A Binder for a Copia-like N-terminal Domain: Notes on Each Mutation

Our target was the retrotransposon Copia-like N-terminal domain-containing protein from the liverwort Marchantia polymorpha, and the binder was a 94-residue minibinder built from four helices.

Target sequence: MGLAKMEIERFNGKGDFALWRQRMKAILVQMKISKTIDPEAKHAESITAEDKAEMNELAYSTIGLYLGDKVLREVANEKTAIGVWAKL
Starting binder sequence: SALRERHLSRFLNVSARRLQKAGATPEEIGDELANGLVIRVEARNPVPGMREAGDRIARQVARRLPPEARRIFLEKFRTLMAQVYEEARREAAQ

Structure prediction before any mutation:
């Protein structure tokens, strides 16, 4: 098995941010956690606070892993996925 | 860096917890964690030391998995990384 060449590049502050953002969102959709970056999202009533926190941690860590060192440092003080997403 | 290692650790630990809560089999846990880790280590814009960080974090997380899931996770991770290296060798030989 070869890894797909369509893997997302880490965003280093240069290049096509809109395309990176779209691809990052697609990854979060695949993981079923895209609501973590949507300020208008509504979670099902059955979703616990713990589940929401875990979804946020997954999104937050994933976004951070697809940022270059400079950009990662610039958002390091953000504590939530939506906070990082908004600051980019 | 330490921040990246924290992100890797958080991703794997939270993913493992959620899979276990969902009743995933050891094979499902091992496969999902290995694939998720490799994709994040091998992003197209590589960061120096990321593979070494991936290895370190994989071993740390594996110790917290049930034995069968641990074995499958580590075996799949090594297999996927070997494929990454083989693909790189073939591309360099073009």
């Amino acid at each position: 098995m070869g890894l797909a060449k369509m893997e997302i590049e880490r965003f280093n502050g240069k290049g096509d941010f809109a395309l990176w953002r779209q691809r990052m969102k697609a990854i979060l959709v695949q993981m079923k956690i895209s609501k973590t970056i949507d300020p208008e999202a509504k979670h099902a009533e059955s979703i616990t606070a713990e589940d929401k926190a875990e979804m946020n941690e997954l999104a937050y860590s994933t976004i951070g892993l697809y940022l270059g060192d400079k950009v990662l440092r610039e958002v390091a003080n953000e504590k939530t996925a939506i906070g990082v997403w908004a600051k980019l | 860096s330490a921040l990246r290692e924290r992100h890797l650790s958080r991703f794997l630990n939270v993913s493992a917890r959620r899979l276990q809560k969902a009743g995933a089999t050891p094979e499902e846990i091992g496969d999902e964690l290995a694939n998720g880790l490799v994709i994040r280590v091998e992003a197209r814009n590589p960061v120096p030391g990321m593979r070494e960080a991936g290895d370190r974090i994989a071993r740390q997380v594996a110790r917290r998995l049930p034995p069968e899931a641990r074995r499958i996770f580590l075996e799949k991770f090594r297999t996927l990384m070997a494929q990454v290296y083989e693909e790189a060798r073939r591309e360099a030989a073009q």

Nothing here was measured in a laboratory: the structures were computed, and each effect was called from a model's own judgement of the predicted interface.

The target site had three characters. There was a greasy patch of Leu58, Leu65 and Leu72, an acidic stretch of Glu50, Asp51, Glu54 and Glu57, and a flexible N-terminal segment running from Met1 to Arg10. In the starting model, binder helix 1 did most of the work. Its Leu3, His7, Leu8, Phe11 and Val14 lay against the greasy patch, while its Arg10, Arg17, Arg18 and Lys21 paired with the acids. Binder helix 2 and the loop after it met the N-terminal segment, and helix 4 touched its first few residues.

Trial 1. The mutation was E87N, on binder helix 4. It was predicted to be damaging, so the parent sequence stayed as it was. Glu87 had rested against the target's Gly2, and Asn87 made no lasting contact with the target. Asparagine is shorter and uncharged, which may be why the touch was lost. The binder's Phe11 gained contact with target Met31, but that did not rescue the prediction.

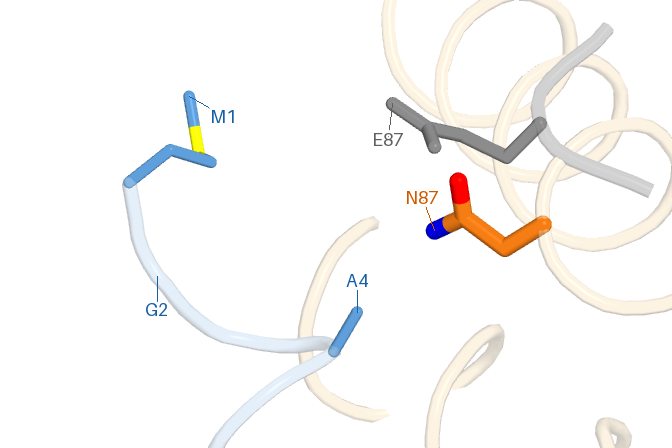
Close-up of E87N, with the old side chain in gray, the new one in orange and the target's Met1, Gly2 and Ala4 in blue. Dashes in these pictures mark polar contacts in a single prediction; some don't hold up in repeat predictions, and the text doesn't count them.

Trial 2. Next came R4W, near the start of binder helix 1. This mutation was predicted to stabilize the complex, and it became the parent sequence. Arg4 had formed a salt bridge with target Asp69, hydrogen-bonded to the backbone of Leu67 and touched Leu72, but it also sat near the target's Arg10, a like charge. Trp4 lay against Leu65 and Leu72 and hydrogen-bonded to the backbone of Leu65. A large aromatic side chain probably suits this greasy patch better than a charged one. The pose shifted too: binder Ser1 picked up a hydrogen bond to Asp69, while the binder's Arg10 and Arg17 lost their salt bridges to Glu57 and Glu54.

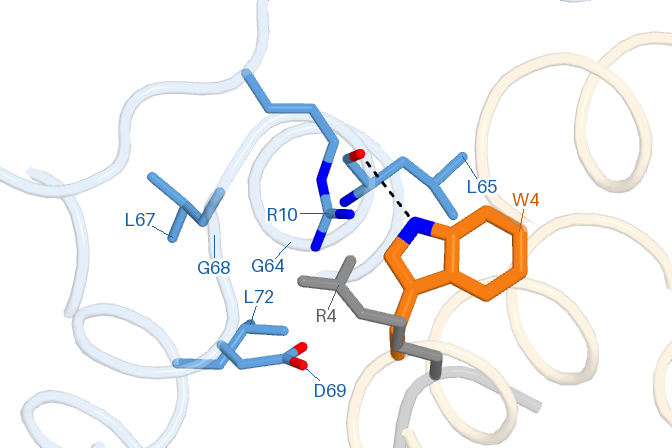
Close-up of R4W with target residues Arg10, Gly64, Leu65, Leu67, Gly68, Asp69 and Leu72.

Trial 3. K76R, on binder helix 4, was predicted to be tolerated, with no real change, and the parent sequence was kept. Neither Lys76 nor Arg76 had a lasting contact with the target, and both carry a positive charge, so a neutral result is unsurprising. Binder Ser15 gained contact with target Leu3.

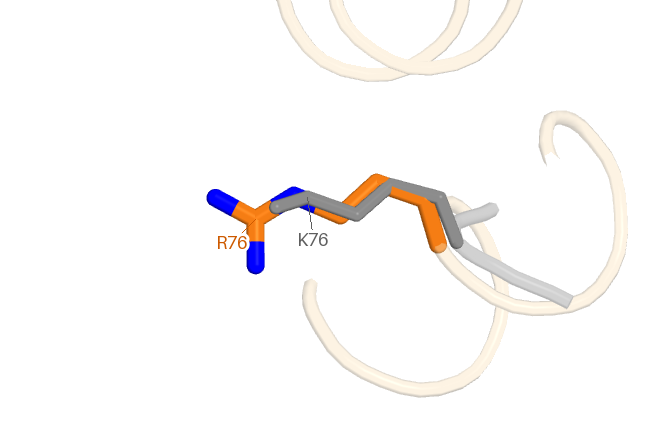
Close-up of K76R, where no target residue is close enough to be drawn.

Trial 4. With R18H, in the middle of binder helix 1, the modelled interface deteriorated sharply, and the mutation was dropped. Arg18 had paired with target Glu54 and lain against Leu58; His18 kept only a faint contact with Glu54. Histidine is shorter and often uncharged, so it is probably a poor partner for an acid. Binder Arg40 also lost its hydrogen bond to the backbone of target Leu3.

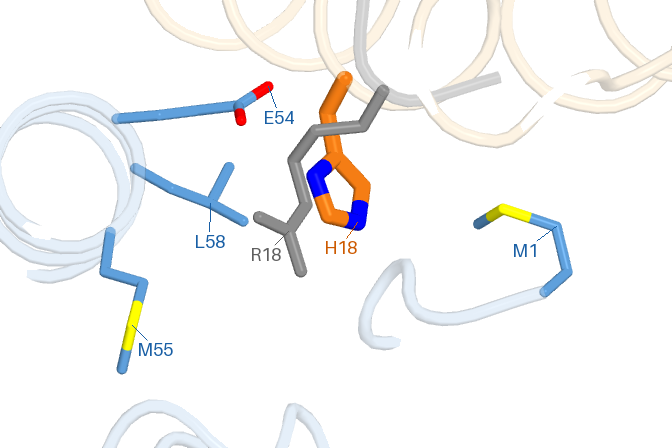
Close-up of R18H with target residues Met1, Glu54, Met55 and Leu58.

Trial 5. R18Y tested the same position with an aromatic ring, and the variant was much less likely to bind, by the model. The parent sequence stayed. Tyr18 held no lasting contact with the target, so both the salt bridge to Glu54 and the contact with Leu58 were gone. Like histidine, tyrosine lacks arginine's dependable positive charge, which may be the common fault. New contacts from binder Phe11 to Met6 and Thr62, and from binder Glu32 to the backbone of Leu3, did not make up for it.

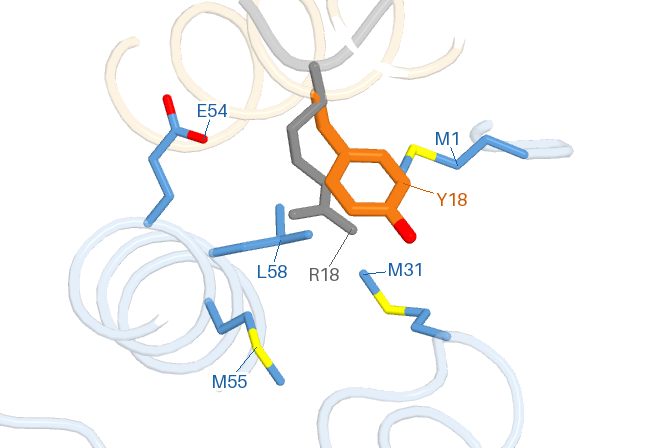
Close-up of R18Y with target residues Met1, Met31, Glu54, Met55 and Leu58.

Trial 6. Four mutations came together: W4Y, K21R, V38E and I39F. As a set they were predicted to destabilize the complex strongly, and none was carried forward. Tyr4 still touched Leu65 and Leu72, and reached target Arg10, but the hydrogen bond to the Leu65 backbone was lost. Arg21 kept a salt bridge to Glu54 and exchanged Glu50 for Asp51. Glu38 met nothing on the target, and Phe39 only grazed Met6 and Tyr66. Binder Arg40 let go of the Leu3 backbone. The smaller ring at position 4 may have contributed, but this trial can't assign the blame.

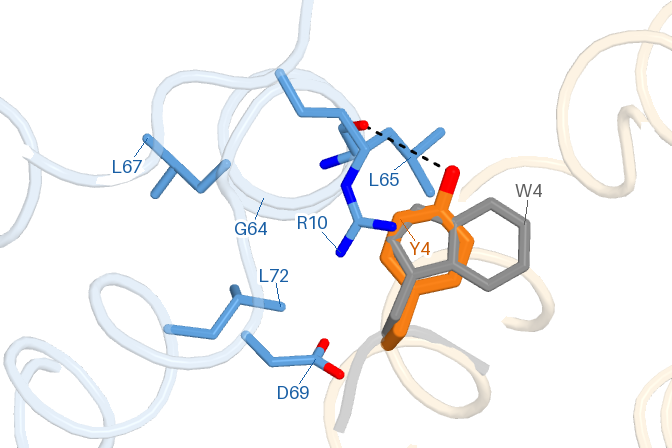
Close-up of W4Y with target residues Arg10, Gly64, Leu65, Leu67, Asp69 and Leu72.

Trial 7. L8A, one turn along binder helix 1 from Trp4, made the modelled interaction much weaker, and the parent sequence held. Leu8 had lain against target Leu65, and Ala8 hardly reached it. The likely reason is size, since alanine offers far less greasy surface. The binder's Arg10 also lost its contacts with Glu57, Tyr60 and Ser61.

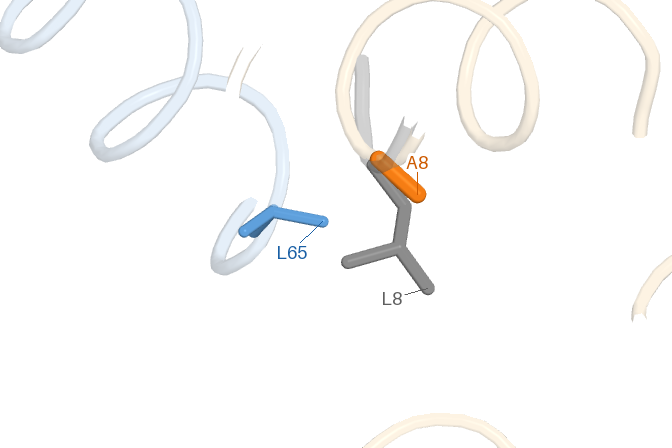
Close-up of L8A with target residue Leu65.

Trial 8. L19V, further down binder helix 1, was predicted to be damaging, and the parent sequence was unchanged. Leu19 had touched the target's Met1, and the shorter Val19 did not. Binder Arg44 also lost contact with target Arg10. Whether either loss caused the drop is uncertain, and the contacts alone don't settle it.

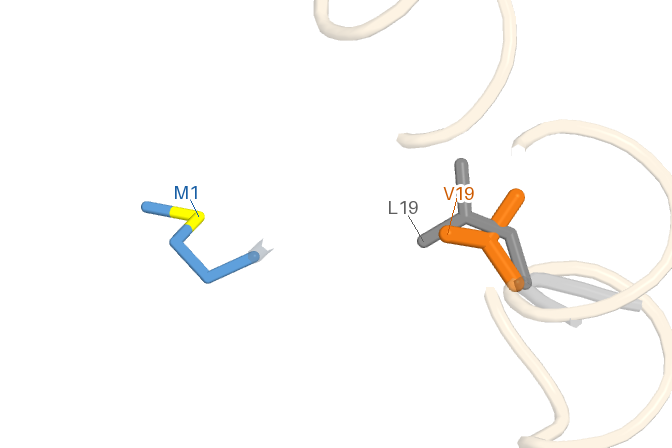
Close-up of L19V with target residue Met1.

Trial 9. Here R10W, V14D, L19Y and R40N were made at once. The set was predicted to be severely damaging, and the parent sequence stayed. In the parent, the binder's Arg10 touched Glu57, Tyr60 and Ser61, Val14 touched Glu57 and Leu58, Leu19 touched Met1, and Arg40 held Leu3 through its backbone. The model could not place the variant reliably, so there are no new contacts to read. An acid at position 14, close to Glu57, looks unhelpful, but no single mutation can be singled out.

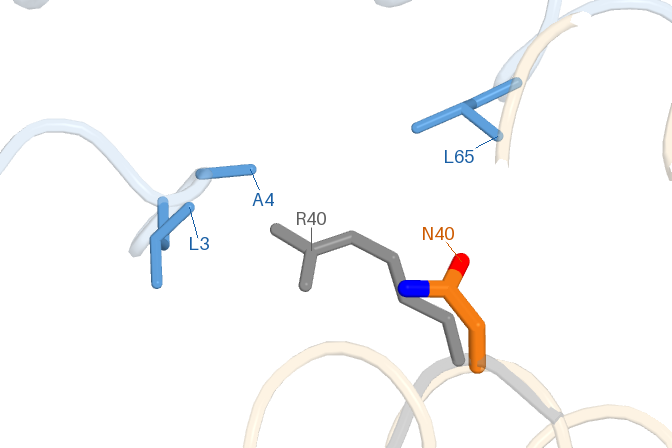
Close-up of R40N, with the variant laid onto the earlier design's pose, and target residues Leu3, Ala4 and Leu65.

Trial 10. W4E put an acid where the tryptophan had been, and the modelled interface became far worse. The parent sequence was kept. Glu4 did form a salt bridge with the target's Arg10, but it sat near Asp69, a like charge, and gave up the contacts with Leu65 and Leu72. One new ion pair probably could not replace the buried greasy surface.

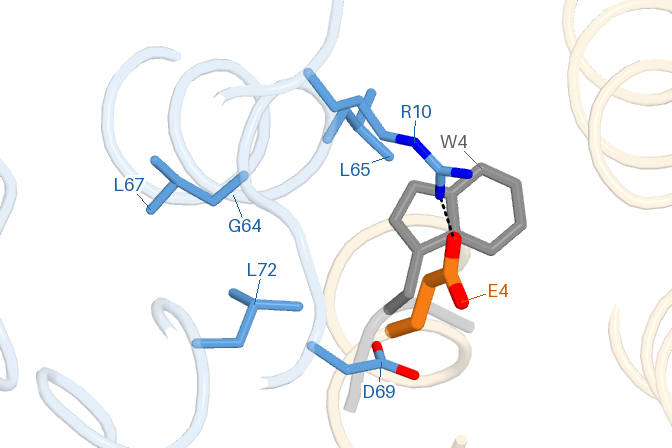
Close-up of W4E with target residues Arg10, Gly64, Leu65, Leu67, Asp69 and Leu72.

Trial 11. L3A, F11A, K21H and R40E arrived as a group. Together they made binding much less likely, by the model, and the parent sequence remained. Ala3 and Ala11 kept only traces of the contacts that Leu3 had made with Leu72 and Arg73, and Phe11 with Leu3, Leu58 and Leu65. His21 lost the salt bridges to Glu50 and Glu54, and Glu40 swapped the Leu3 backbone for Tyr66. Lost greasy surface and lost positive charge are both plausible causes, and the trial can't separate them.

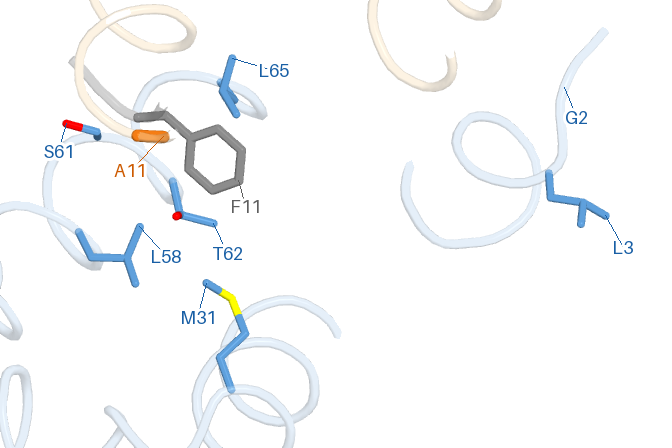
Close-up of F11A with target residues Gly2, Leu3, Met31, Leu58, Ser61, Thr62 and Leu65.

Trial 12. R17E reversed a charge on binder helix 1, yet it was predicted to be tolerated, with the interface about as good as before. The parent sequence stayed. Arg17 had paired with target Glu57, while Glu17 only skimmed Glu54. The binder's Arg10 formed a salt bridge with Glu57 instead, which may have offset the loss. This variant also lost the Leu19 contact with Met1 and the Arg44 contact with target Arg10, the same two losses seen with L19V, so those alone probably don't explain the earlier drop.

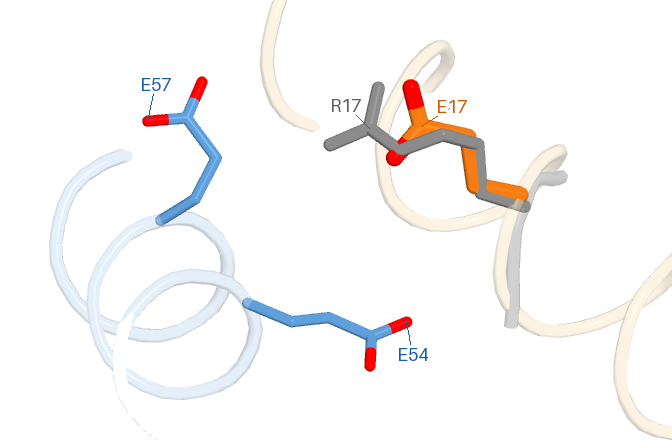
Close-up of R17E with target residues Glu54 and Glu57.

Trial 13. F11D was predicted to be highly damaging, and the parent sequence was kept. Phe11 had filled a space among target Leu3, Leu58 and Leu65. With Asp11, the model no longer gave a trustworthy pose, so its contacts can't be described. A small charged side chain is a poor match for three leucines, which is the likely reason.

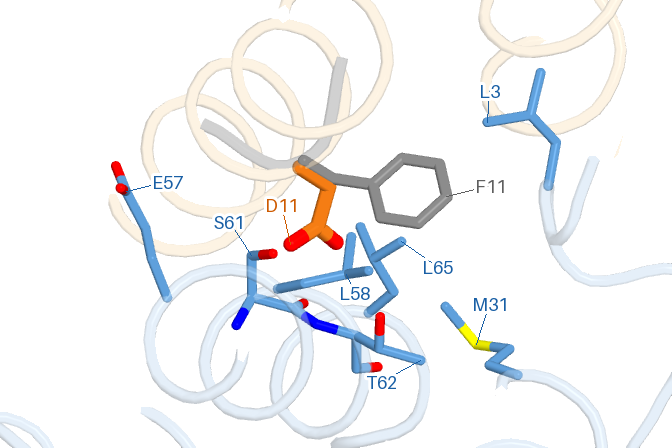
Close-up of F11D, with the variant laid onto the earlier design's pose, and target residues Leu3, Met31, Glu57, Leu58, Ser61, Thr62 and Leu65.

Trial 14. V14A, on binder helix 1, was predicted to be advantageous, and it joined R4W in the parent sequence. Val14 had touched Glu57 and Leu58; Ala14 kept Leu58 only. Around it, the binder's Arg10 regained a salt bridge with Glu57, and Phe11 reached Met6 and Thr62, while Arg17 lost its own pairing with Glu57. The smaller side chain may have left room for this rearrangement.

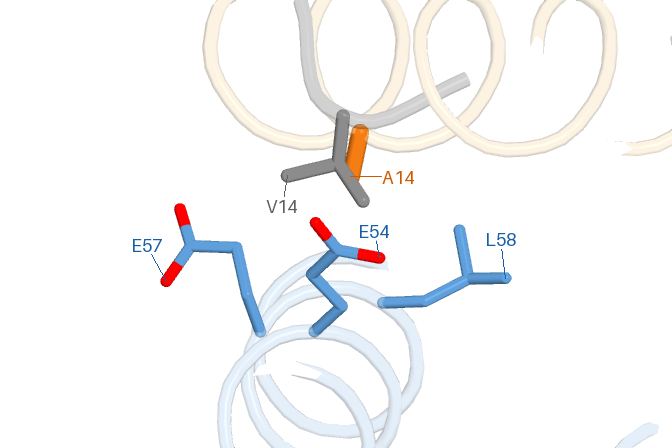
Close-up of V14A with target residues Glu54, Glu57 and Leu58.

Trial 15. Q83E, on binder helix 4, left the modelled interaction essentially unchanged, so the parent sequence was not replaced. Neither Gln83 nor Glu83 had a lasting contact with the target, which fits a neutral result. Binder Arg40 lost a hydrogen bond to the backbone of Met6, with no visible cost.

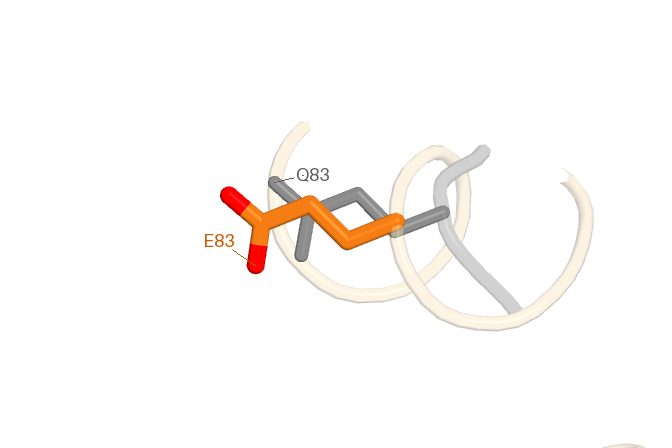
Close-up of Q83E, where no target residue is close enough to be drawn.

Trial 16. S9I, I39E, V41S and M50S were made together. The set was predicted to strengthen the complex, and all four were carried forward. Only position 39 touched the target directly: Ile39 had rested on Ala4, and Glu39 hydrogen-bonded to the backbone of Lys5. Binder Arg40 gained a hydrogen bond to the backbone of Ala4 and contact with Lys5, though it lost its bonds to Met6 and Tyr66. A polar side chain may suit this exposed backbone, but the credit belongs to the set.

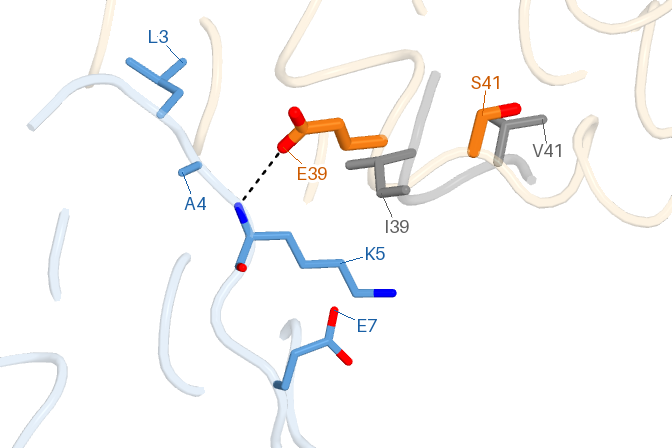
Close-up of I39E and V41S with target residues Leu3, Ala4, Lys5 and Glu7.

That last set gave the best design overall, carrying R4W, V14A, S9I, I39E, V41S and M50S. It was predicted to be far better than the starting sequence.

Final binder sequence: SALWERHLIRFLNASARRLQKAGATPEEIGDELANGLVERSEARNPVPGSREAGDRIARQVARRLPPEARRIFLEKFRTLMAQVYEEARREAAQ

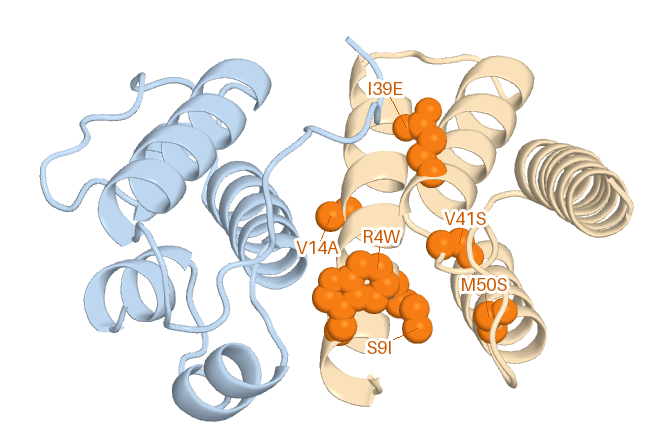
The whole final complex, with the target in pale blue, the binder in pale orange and the side chains that differ from the start as orange spheres.

So what does this target want from a binder? The predictions favor one helix with a greasy face and a positive edge. At position 4, tryptophan served Leu65 and Leu72 best; glutamate was far worse, and tyrosine failed only in mixed company. Positions 8 and 11 need bulk, leucine against Leu65 and phenylalanine among Leu3, Leu58 and Leu65. Leu3 probably belongs with them, though it was tested only in a group. Position 14, by contrast, favors small alanine beside Leu58.

For the acidic stretch, keep arginine at 18, where histidine and tyrosine both failed, even though in the final model it held Leu58 and the Met31 backbone rather than Glu54. The binder's Arg10 and Lys21 pair with acids in that model and are sensible to keep, but their replacements were never tested alone. Position 17 is more forgiving. Leucine is favored at 19, for reasons the contacts don't show. Near the N-terminal segment, polar side chains at 39 and 40 can hold the backbone of Leu3, Ala4 and Lys5, though that lesson rests on grouped mutations. Positions 76 and 83 mattered little, while E87N hurt in the starting pose. Above all, avoid placing acids or small side chains where the target offers its leucines, unless, as at 14, a trial favors the smaller one.